# Designing a nanobody against a RelE/ParE family toxin

The target is a bacterial type II toxin-antitoxin system RelE/ParE family toxin.

Target sequence: MMDDQKRVTVAFYRTNLGREPVREWLKALDPADRKIVGDDLQTLEYGWPLGMPLCRAIRSHKGLWEVRSNLSSGRIARVLFCMVGGRMVLLHAFIKKTQKTPDHELNVAAKRMKGEKDD

Starting nanobody, numbered sequentially along the chain: QVQLQESGGGLVQAGGSLRLSCAASGNIDNIGRMGWYRQAPGKEREFVAGIGSGFTNYADSVKGRFTISRDNAKNTVYLQMNSLKPEDTAVYYCAAYDFLERRTYWGQGTQVTVSS

The two are predicted to dock like this:
Amino acid sequence: MMDDQKRVTVAFYRTNLGREPVREWLKALDPADRKIVGDDLQTLEYGWPLGMPLCRAIRSHKGLWEVRSNLSSGRIARVLFCMVGGRMVLLHAFIKKTQKTPDHELNVAAKRMKGEKDD
Amino acid sequence: QVQLQESGGGLVQAGGSLRLSCAASGNIDNIGRMGWYRQAPGKEREFVAGIGSGFTNYADSVKGRFTISRDNAKNTVYLQMNSLKPEDTAVYYCAAYDFLERRTYWGQGTQVTVSS
């Protein structure tokens, strides 16, 4: 099985109502961009830990990480995640042209991360 | 659905080389990593090599002898097998991972037989 060679496993954060925001965000991307993001997530599954340019820790929020994917349009997709027991839990995703991650995006991810770690 | 078509298997003498190909077709939008597995008679299917965006990995038993590569424009992955040994004899399966469904698709396999 391909899973037996992974260092970490991607999991989608699930809300109390059973929705998976990052999964739905991926489904809404154009196919070419979805493949880019999916490939980058899998690169981390097999190669974790990895650093820039693909992945970085979010200094303002301990335990929060960011995957950065260069989309075909030249925009950068950003997927915020945390690590829980070998699972790479995808918390929140967005596309912004600026280098700085807006505070509200970080707040959404941080709130979700707290729920995953307080289980 | 995703269809995987392997080719390039056959009979080869020990020390020889083969190149396997695997073409992916169908709904491939969510296919990320692709790879090769093999199964010898009476044994479990085992990992051989995998390739994703910018990252490859190999089973220890094939490192230095096998090389995986991918042509994204053709949605095709290749396995160059050099310095083949009788213990490499197996059915080789192509695998493709759907990262959205988190599901692996398999090809039908291609036989590789290495004679001593």
């Amino acid at each position: 099985m391909m899973d037996d060679q992974k260092r970490v496993t991607v999991a989608f954060y699930r809300t109390n109502l059973g929705r998976e925001p990052v999964r739905e965000w991926l489904k809404a991307l154009d196919p070419a961009d979805r493949k880019i993001v999916g490939d980058d997530l899998q690169t981390l599954e097999y190669g974790w830990p990895l650093g820039m340019p693909l992945c970085r820790a979010i200094r303002s929020h301990k335990g929060l990480w960011e995957v950065r994917s260069n989309l075909s349009s030249g925009r950068i997709a950003r997927v915020l995640f945390c690590m829980v027991g070998g699972r790479m839990v995808l918390l929140h995703a967005f596309i912004k042209k600026t280098q700085k991650t807006p505070d509200h995006e970080l707040n959404v991810a941080a709130k979700r991360m707290k729920g995953e770690k307080d289980d | 659905q995703v269809q995987l078509q392997e080719s390039g298997g056959g009979l080869v003498q020990a020390g020889g080389s083969l190149r396997l190909s695997c073409a992916a077709s169908g709904n491939i939008d969510n296919i990320g990593r692709m790879g090769w597995y093999r199964q010898a008679p009476g044994k479990e299917r085992e990992f051989v090599a995998g390739i994703g965006s910018g990252f490859t990995n190999y089973a220890d038993s094939v490192k230095g002898r096998f090389t995986i590569s991918r042509d994204n424009a053709k949605n095709t992955v290749y396995l160059q097998m050099n310095s083949l040994k009788p213990e490499d004899t197996a059915v080789y399966y192509c695998a493709a991972y759907d990262f959205l469904e988190r599901r692996t698709y398999w090809g039908q396999g291609t036989q590789v037989t290495v004679s001593s």

All structures and binding effects described here are predicted by computation, not measured.

## Asn57Gly/Phe99Tyr

Asn57Gly/Phe99Tyr ranks lower than the starting design. In the binder's CDR3, Phe99 lies against the target's Arg34, Lys35, Gly38 and Gln42. Tyrosine hydrogen bonds to the Arg34 backbone but keeps only the Gly38 packing, possibly a poor trade. Position 57 in CDR2 just grazes the target's Gln5 either way, though its edit could also contribute.

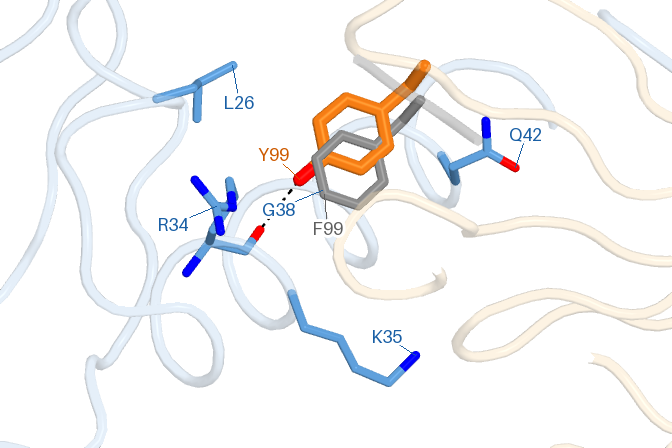
Phe99Tyr, with the old side chain in gray, the new one in orange and target residues including Arg34, Gly38 and Gln42 in blue. Only one of the repeated predictions is pictured each time, with dashes for its possible hydrogen bonds; some don't hold up in repeat predictions, and the text doesn't count them.

## Ile31Trp/Arg33Trp

Ile31Trp/Arg33Trp underperforms in silico. Both CDR1 positions keep their backbone hydrogen bonds, to the target's Lys35 and Gln42, and Trp33 packs on Gln42 and Tyr46 as arginine did. The larger rings find no new partners, while CDR3 rearranges and the binder's Arg102 loses its hydrogen bond to the target's Val10 backbone.

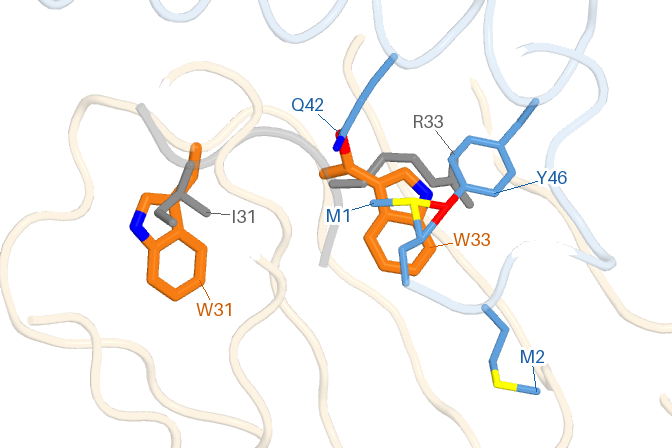
Ile31Trp/Arg33Trp near the target's Met2, Gln42 and Tyr46.

## Ser53Met/Leu100Asn

Ser53Met/Leu100Asn is predicted to be severely damaging. No reliable binding pose emerges, so there are no new contacts to inspect. Leu100 in CDR3 had nestled against the target's Arg23, Leu26 and Lys27, where polar asparagine may be a weak substitute. The longer side chain at CDR2 position 53, beside the target's Asp39, could matter too.

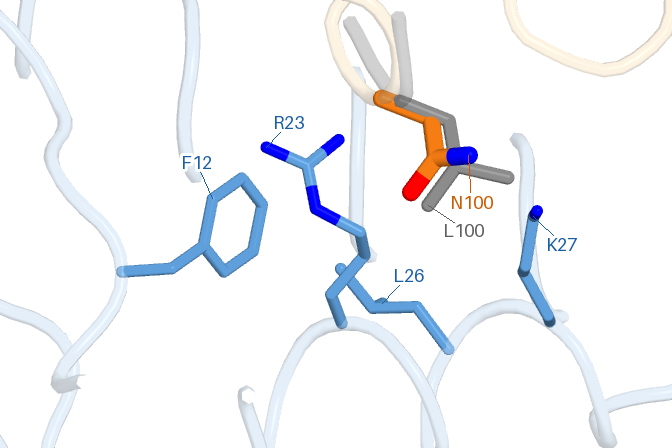
Leu100Asn with the target's Phe12, Arg23, Leu26 and Lys27.

## Arg33Gln/Ser53Arg

Arg33Gln/Ser53Arg is predicted to be tolerated, ranking about level. Gln33 hydrogen bonds to the target's Tyr46, while Arg53 forms a salt bridge with Asp40 and a backbone hydrogen bond to Thr43. Exposed polar contacts compete with water, which may be why they bring no net gain. The starting sequence remains the working design.

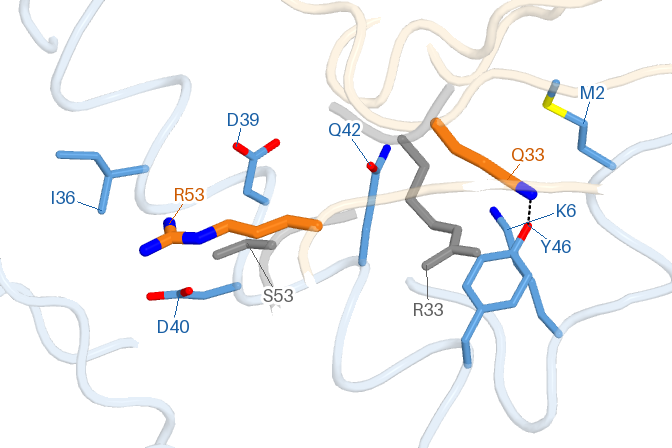
Arg33Gln/Ser53Arg among the target's Asp39, Asp40, Gln42 and Tyr46.

## Ser53Ala

Ser53Ala outperforms the working design in silico and replaces it. Alanine still rests on the target's Asp39, and adds packing on Gln42 and a backbone hydrogen bond to Thr43. Shedding a hydroxyl that had no hydrogen-bonding partner on the target may let CDR2 settle more comfortably against this helix.

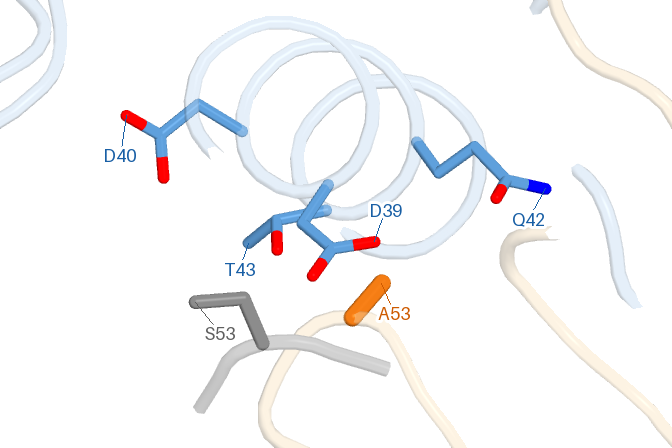
Ser53Ala beside the target's Asp39, Gln42 and Thr43.

## Phe99Ile/Thr104Arg

The calculation disfavors Phe99Ile/Thr104Arg. Branched isoleucine reaches only the target's Gly38, whereas the flat ring spanned Arg34 to Gln42. At CDR3 position 104, previously at the fringe of the interface, arginine forms a salt bridge with the target's Asp3. The pose also shifts, and the binder's Ala53 loses its newly gained contacts.

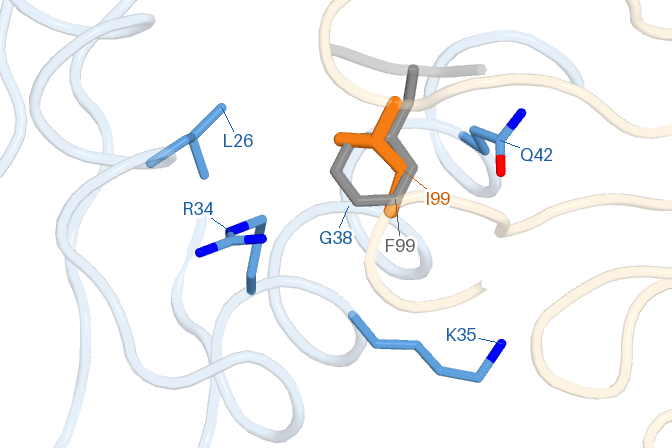
Phe99Ile against the target's Arg34, Lys35, Gly38 and Gln42.

## Phe55Trp/Tyr97Phe

Phe55Trp/Tyr97Phe ranks higher and becomes the working design. In CDR2, Trp55 keeps the packing on the target's Tyr46 and adds a hydrogen bond to Thr43, something a phenylalanine side chain cannot offer. In CDR3, Phe97 lies on Gln42 as tyrosine did. The binder's Glu101 also gains a salt bridge with the target's Arg23. Either edit could be responsible for the improvement.

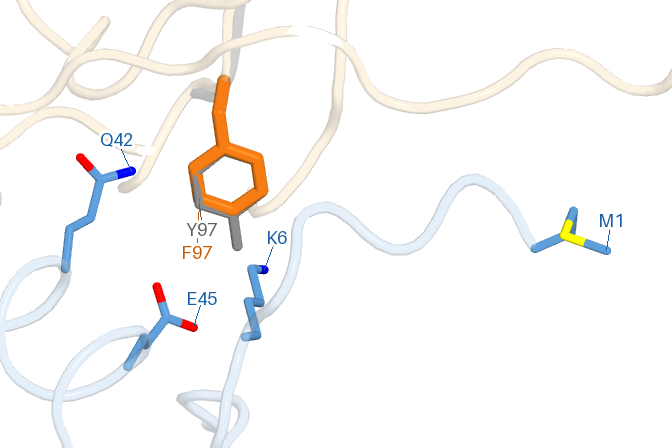
Tyr97Phe near the target's Lys6, Gln42 and Glu45.

## Ala53Ser

Ala53Ser ranks far lower. Both side chains touch the target's Asp39, so the contacts do not explain the size of the drop. The direction does agree with the earlier edit here: alanine is preferred to serine in both backgrounds.

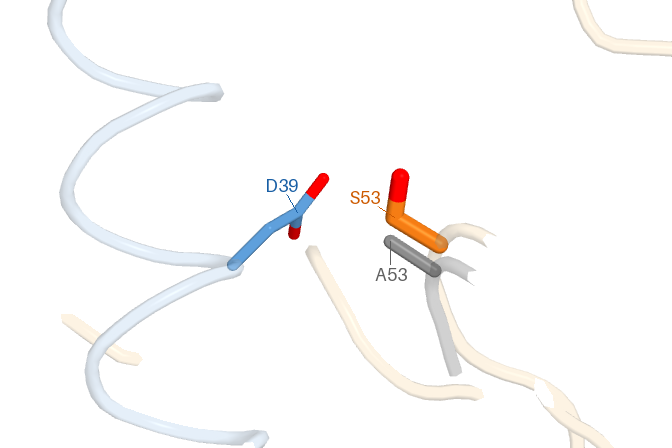
Ala53Ser next to the target's Asp39.

## Phe99Val/Leu100Tyr

Phe99Val/Leu100Tyr is disfavored by the calculation. Valine retains the target's Gly38 and Gln42 but falls short of Arg34 and Lys35. Tyr100 reaches Arg34, yet loses the backbone hydrogen bond to Arg23, and the binder's Glu101 loses its salt bridge. Moving the ring along by one position seems to unsettle CDR3.

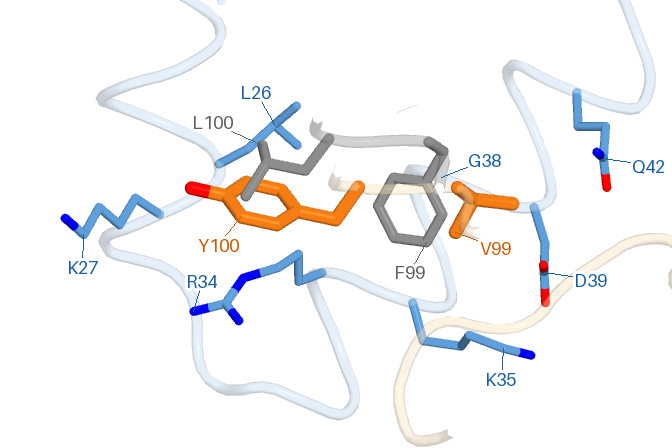
Phe99Val/Leu100Tyr with the target's Leu26, Lys27, Arg34 and Gly38.

## Glu101Gln/Arg102Asn

Glu101Gln/Arg102Asn leaves the ranking essentially unchanged and is not carried forward. These CDR3 edits remove salt bridges to the target's Arg23 and Glu45, along with packing on Val10 and Phe12. Asn102 keeps the hydrogen bond to the Val10 backbone. Relief from a positive charge near the target's Lys6, and a new salt bridge from the binder's Arg33 to Asp3, may offset the losses.

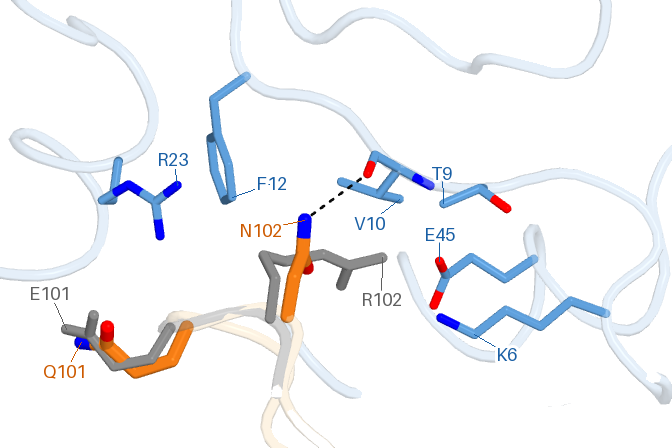
Glu101Gln/Arg102Asn near the target's Val10, Phe12, Arg23 and Glu45.

## Gly32Asn/Ala53Ser

Gly32Asn/Ala53Ser underperforms by a wide margin in silico. In CDR1, Gly32 had only brushed the target, whereas asparagine hydrogen bonds to Gln42 and the Gly38 backbone. Meanwhile, the binder's Arg33 and Phe97 lose their hold on Gln42. Ala53Ser ranked far lower by itself, so Asn32 need not be the cause.

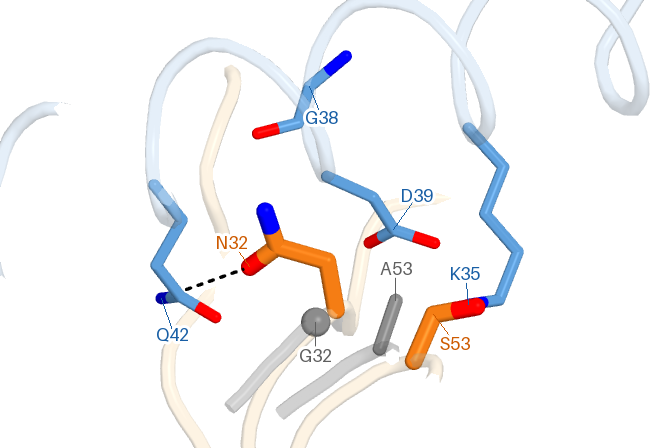
Gly32Asn/Ala53Ser beside the target's Gly38, Asp39 and Gln42.

## Arg33Ser/Leu100Trp

The calculation strongly disfavors Arg33Ser/Leu100Trp. Serine hydrogen bonds to the target's Gln42 but gives up Tyr46 entirely. Trp100 trades the target's Lys27 for Arg34, and the binder's neighboring Phe99 moves off Arg34 and Lys35. Both a short side chain at 33 and crowding at 100 are plausible causes.

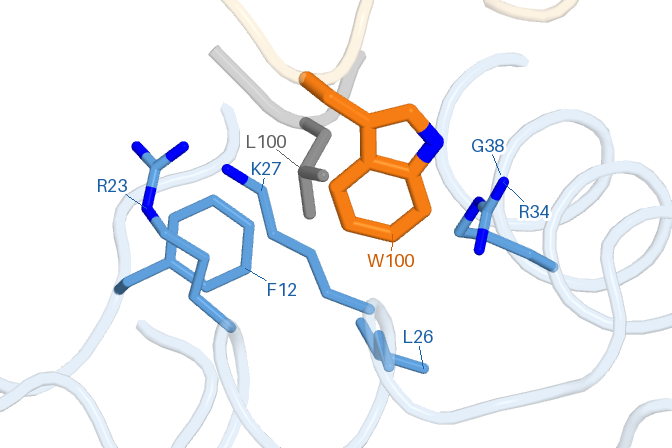
Leu100Trp with the target's Arg23, Leu26, Lys27 and Arg34.

## Gly32Phe

Gly32Phe ranks lower. The new ring packs on the target's Lys35 and Gly38, but the binder's Arg33 and Phe97 lose their Gln42 contacts, and Trp55 loses its hydrogen bond to Thr43. The added bulk appears to cost more along this helix than it returns.

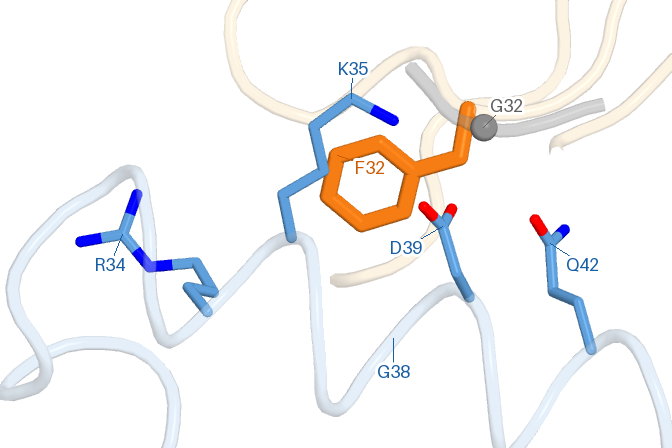
Gly32Phe against the target's Lys35, Gly38 and Gln42.

## Gly32Asp/Phe97Leu

Gly32Asp/Phe97Leu is predicted to be very damaging. Asp32 hydrogen bonds to the target's Gln42, but puts a negative charge in a spot close to Asp39, which may be unfavorable. Leu97 leaves Gln42 and only skims Met2. The binder changes pose, and its Arg33 comes away from the target's Tyr46.

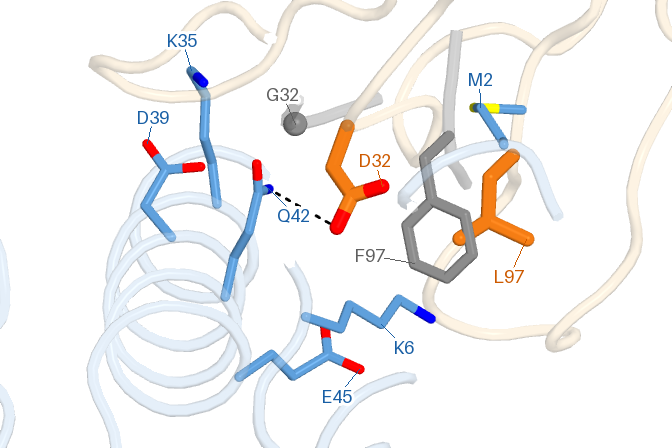
Gly32Asp/Phe97Leu near the target's Met2, Asp39 and Gln42.

## Arg33Asn/Phe99Leu

Arg33Asn/Phe99Leu ranks far lower, and the binder cannot be placed with confidence. The pair removes both the arginine that engaged the target's Tyr46 and the ring that covered Gly38. Losing these supports together may be too much, but their shares cannot be separated.

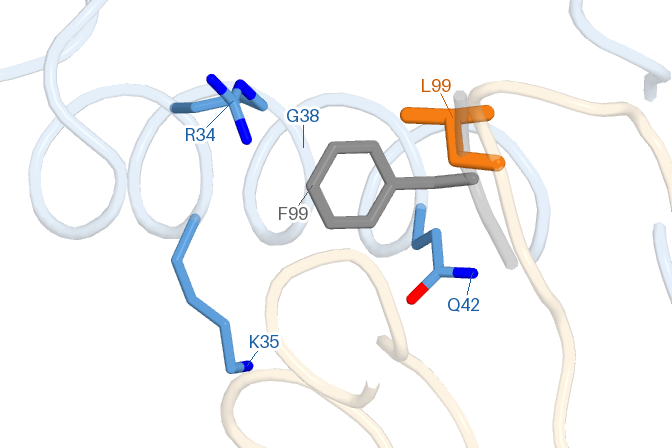
Phe99Leu laid onto the earlier design's pose, with the target's Arg34, Lys35, Gly38 and Gln42.

## Leu100Phe

Leu100Phe underperforms in silico. The ring keeps the target's Leu26 and Lys27 and adds packing on Arg23 and Arg34, but the backbone hydrogen bond to Arg23 disappears. Leucine may simply fit this patch better, so touching more of the target is no guarantee of a higher rank.

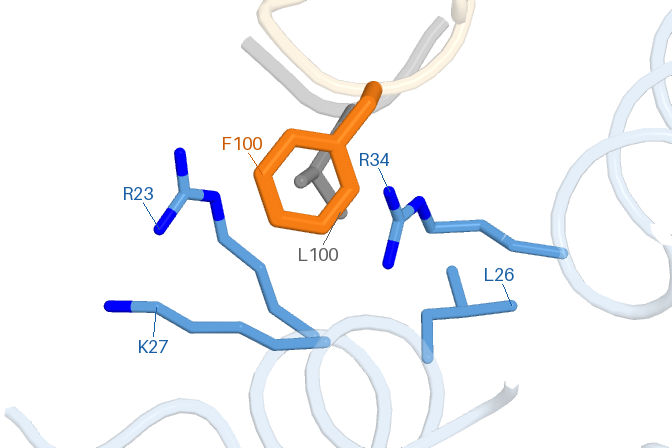
Leu100Phe among the target's Arg23, Leu26, Lys27 and Arg34.

## Gly32Phe/Gly52Phe

Gly32Phe/Gly52Phe is predicted to be advantageous and becomes the working design. Phe32 covers the target's Arg34, Lys35 and Gly38. In CDR2, where Gly52 made no lasting contact, Phe52 lies across Gln42, Thr43 and Tyr46. The binder's framework residues Arg45 and Phe47 also form backbone hydrogen bonds with the target's Met1.

Since Gly32Phe alone ranked lower, adding Gly52Phe is what turns the result around. Its ring may make up for the Gln42 contacts lost with Phe32. Whether it would help without Phe32 is untested.

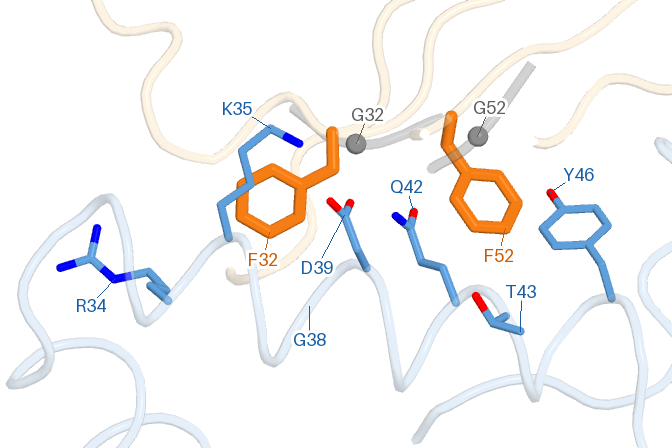
Gly32Phe/Gly52Phe along the target's Lys35, Gly38, Gln42, Thr43 and Tyr46.

## Arg33Phe/Tyr58His

Arg33Phe/Tyr58His ranks lower. Phe33 packs on the target's Met2 and Tyr46, but cannot reproduce arginine's salt bridge with Asp4 or hydrogen bond to Tyr46. In CDR2, His58 loses the backbone hydrogen bond to Gln5. Together they seem to loosen the hold on the target's N-terminus, where several framework contacts change.

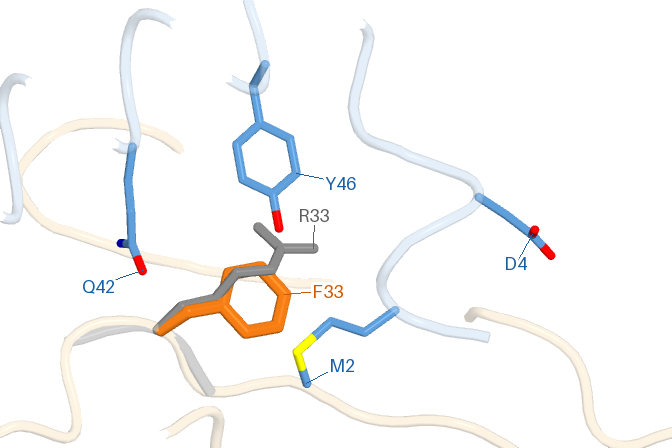
Arg33Phe with the target's Met2, Asp4, Gln42 and Tyr46.

## Arg33Pro/Phe52Tyr

Arg33Pro/Phe52Tyr is heavily disfavored by the calculation. Tyr52 preserves the ring's packing and adds a hydrogen bond to the target's Gln42 backbone. Pro33 touches Met2, Gln42 and Tyr46, but forfeits arginine's polar contacts and may strain CDR1. That makes proline the likelier culprit, though neither edit was tried alone.

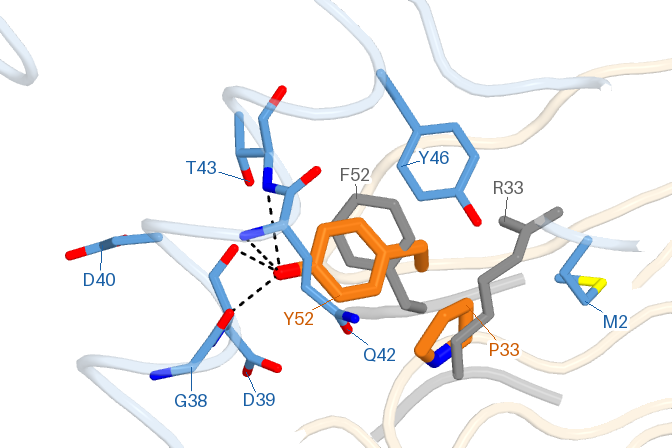
Arg33Pro/Phe52Tyr near the target's Met2, Gln42, Thr43 and Tyr46.

## The final design

The best design carries Gly32Phe/Gly52Phe/Ser53Ala/Phe55Trp/Tyr97Phe. It ranks far higher than the start, and its interface is predicted with confidence.

Final sequence: QVQLQESGGGLVQAGGSLRLSCAASGNIDNIFRMGWYRQAPGKEREFVAGIFAGWTNYADSVKGRFTISRDNAKNTVYLQMNSLKPEDTAVYYCAAFDFLERRTYWGQGTQVTVSS

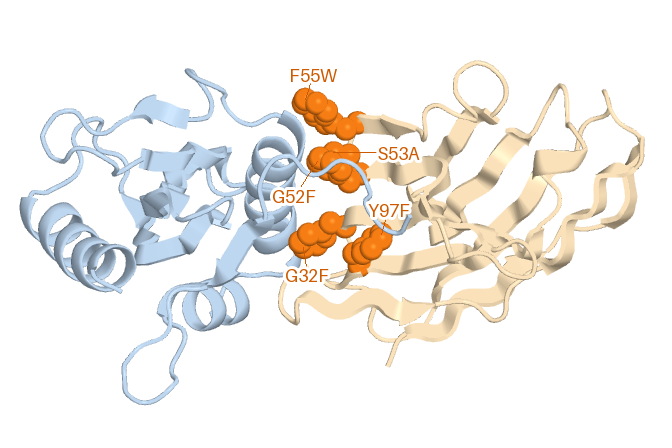
The final complex, with the target in pale blue, the binder in pale orange and side chains that differ from the start as orange spheres.

## What this target wants

The predictions favor aromatic cover along the target's helical surface from Arg34 to Tyr46. The binder supplies it with Phe32 and Phe99 around Gly38, Phe52 across Gln42 to Tyr46, and Trp55 on Thr43, an edit that arrived with Phe97. Between the rings, position 53 is better served by alanine than serine.

On one flank, the calculations favor leucine at binder position 100, against the target's Leu26 and Lys27, with its backbone bonded to Arg23. On the other, Arg33 offers a long polar side chain to the target's Asp4 and Tyr46, although glutamine was tolerated in an earlier pair. The framework and CDR2 hold the target's N-terminus, while the charges at binder positions 101 and 102 look dispensable as a pair.

The predictions argue against serine at 53, a ring at 100, and Phe32 without Phe52. Every design that replaced Phe99, or put a short or hydrophobic residue at 33, also ranked lower, though always alongside another edit. Extra salt bridges and hydrogen bonds are not enough by themselves: what the calculations seem to reward is well-fitted packing that keeps the target's central helix covered.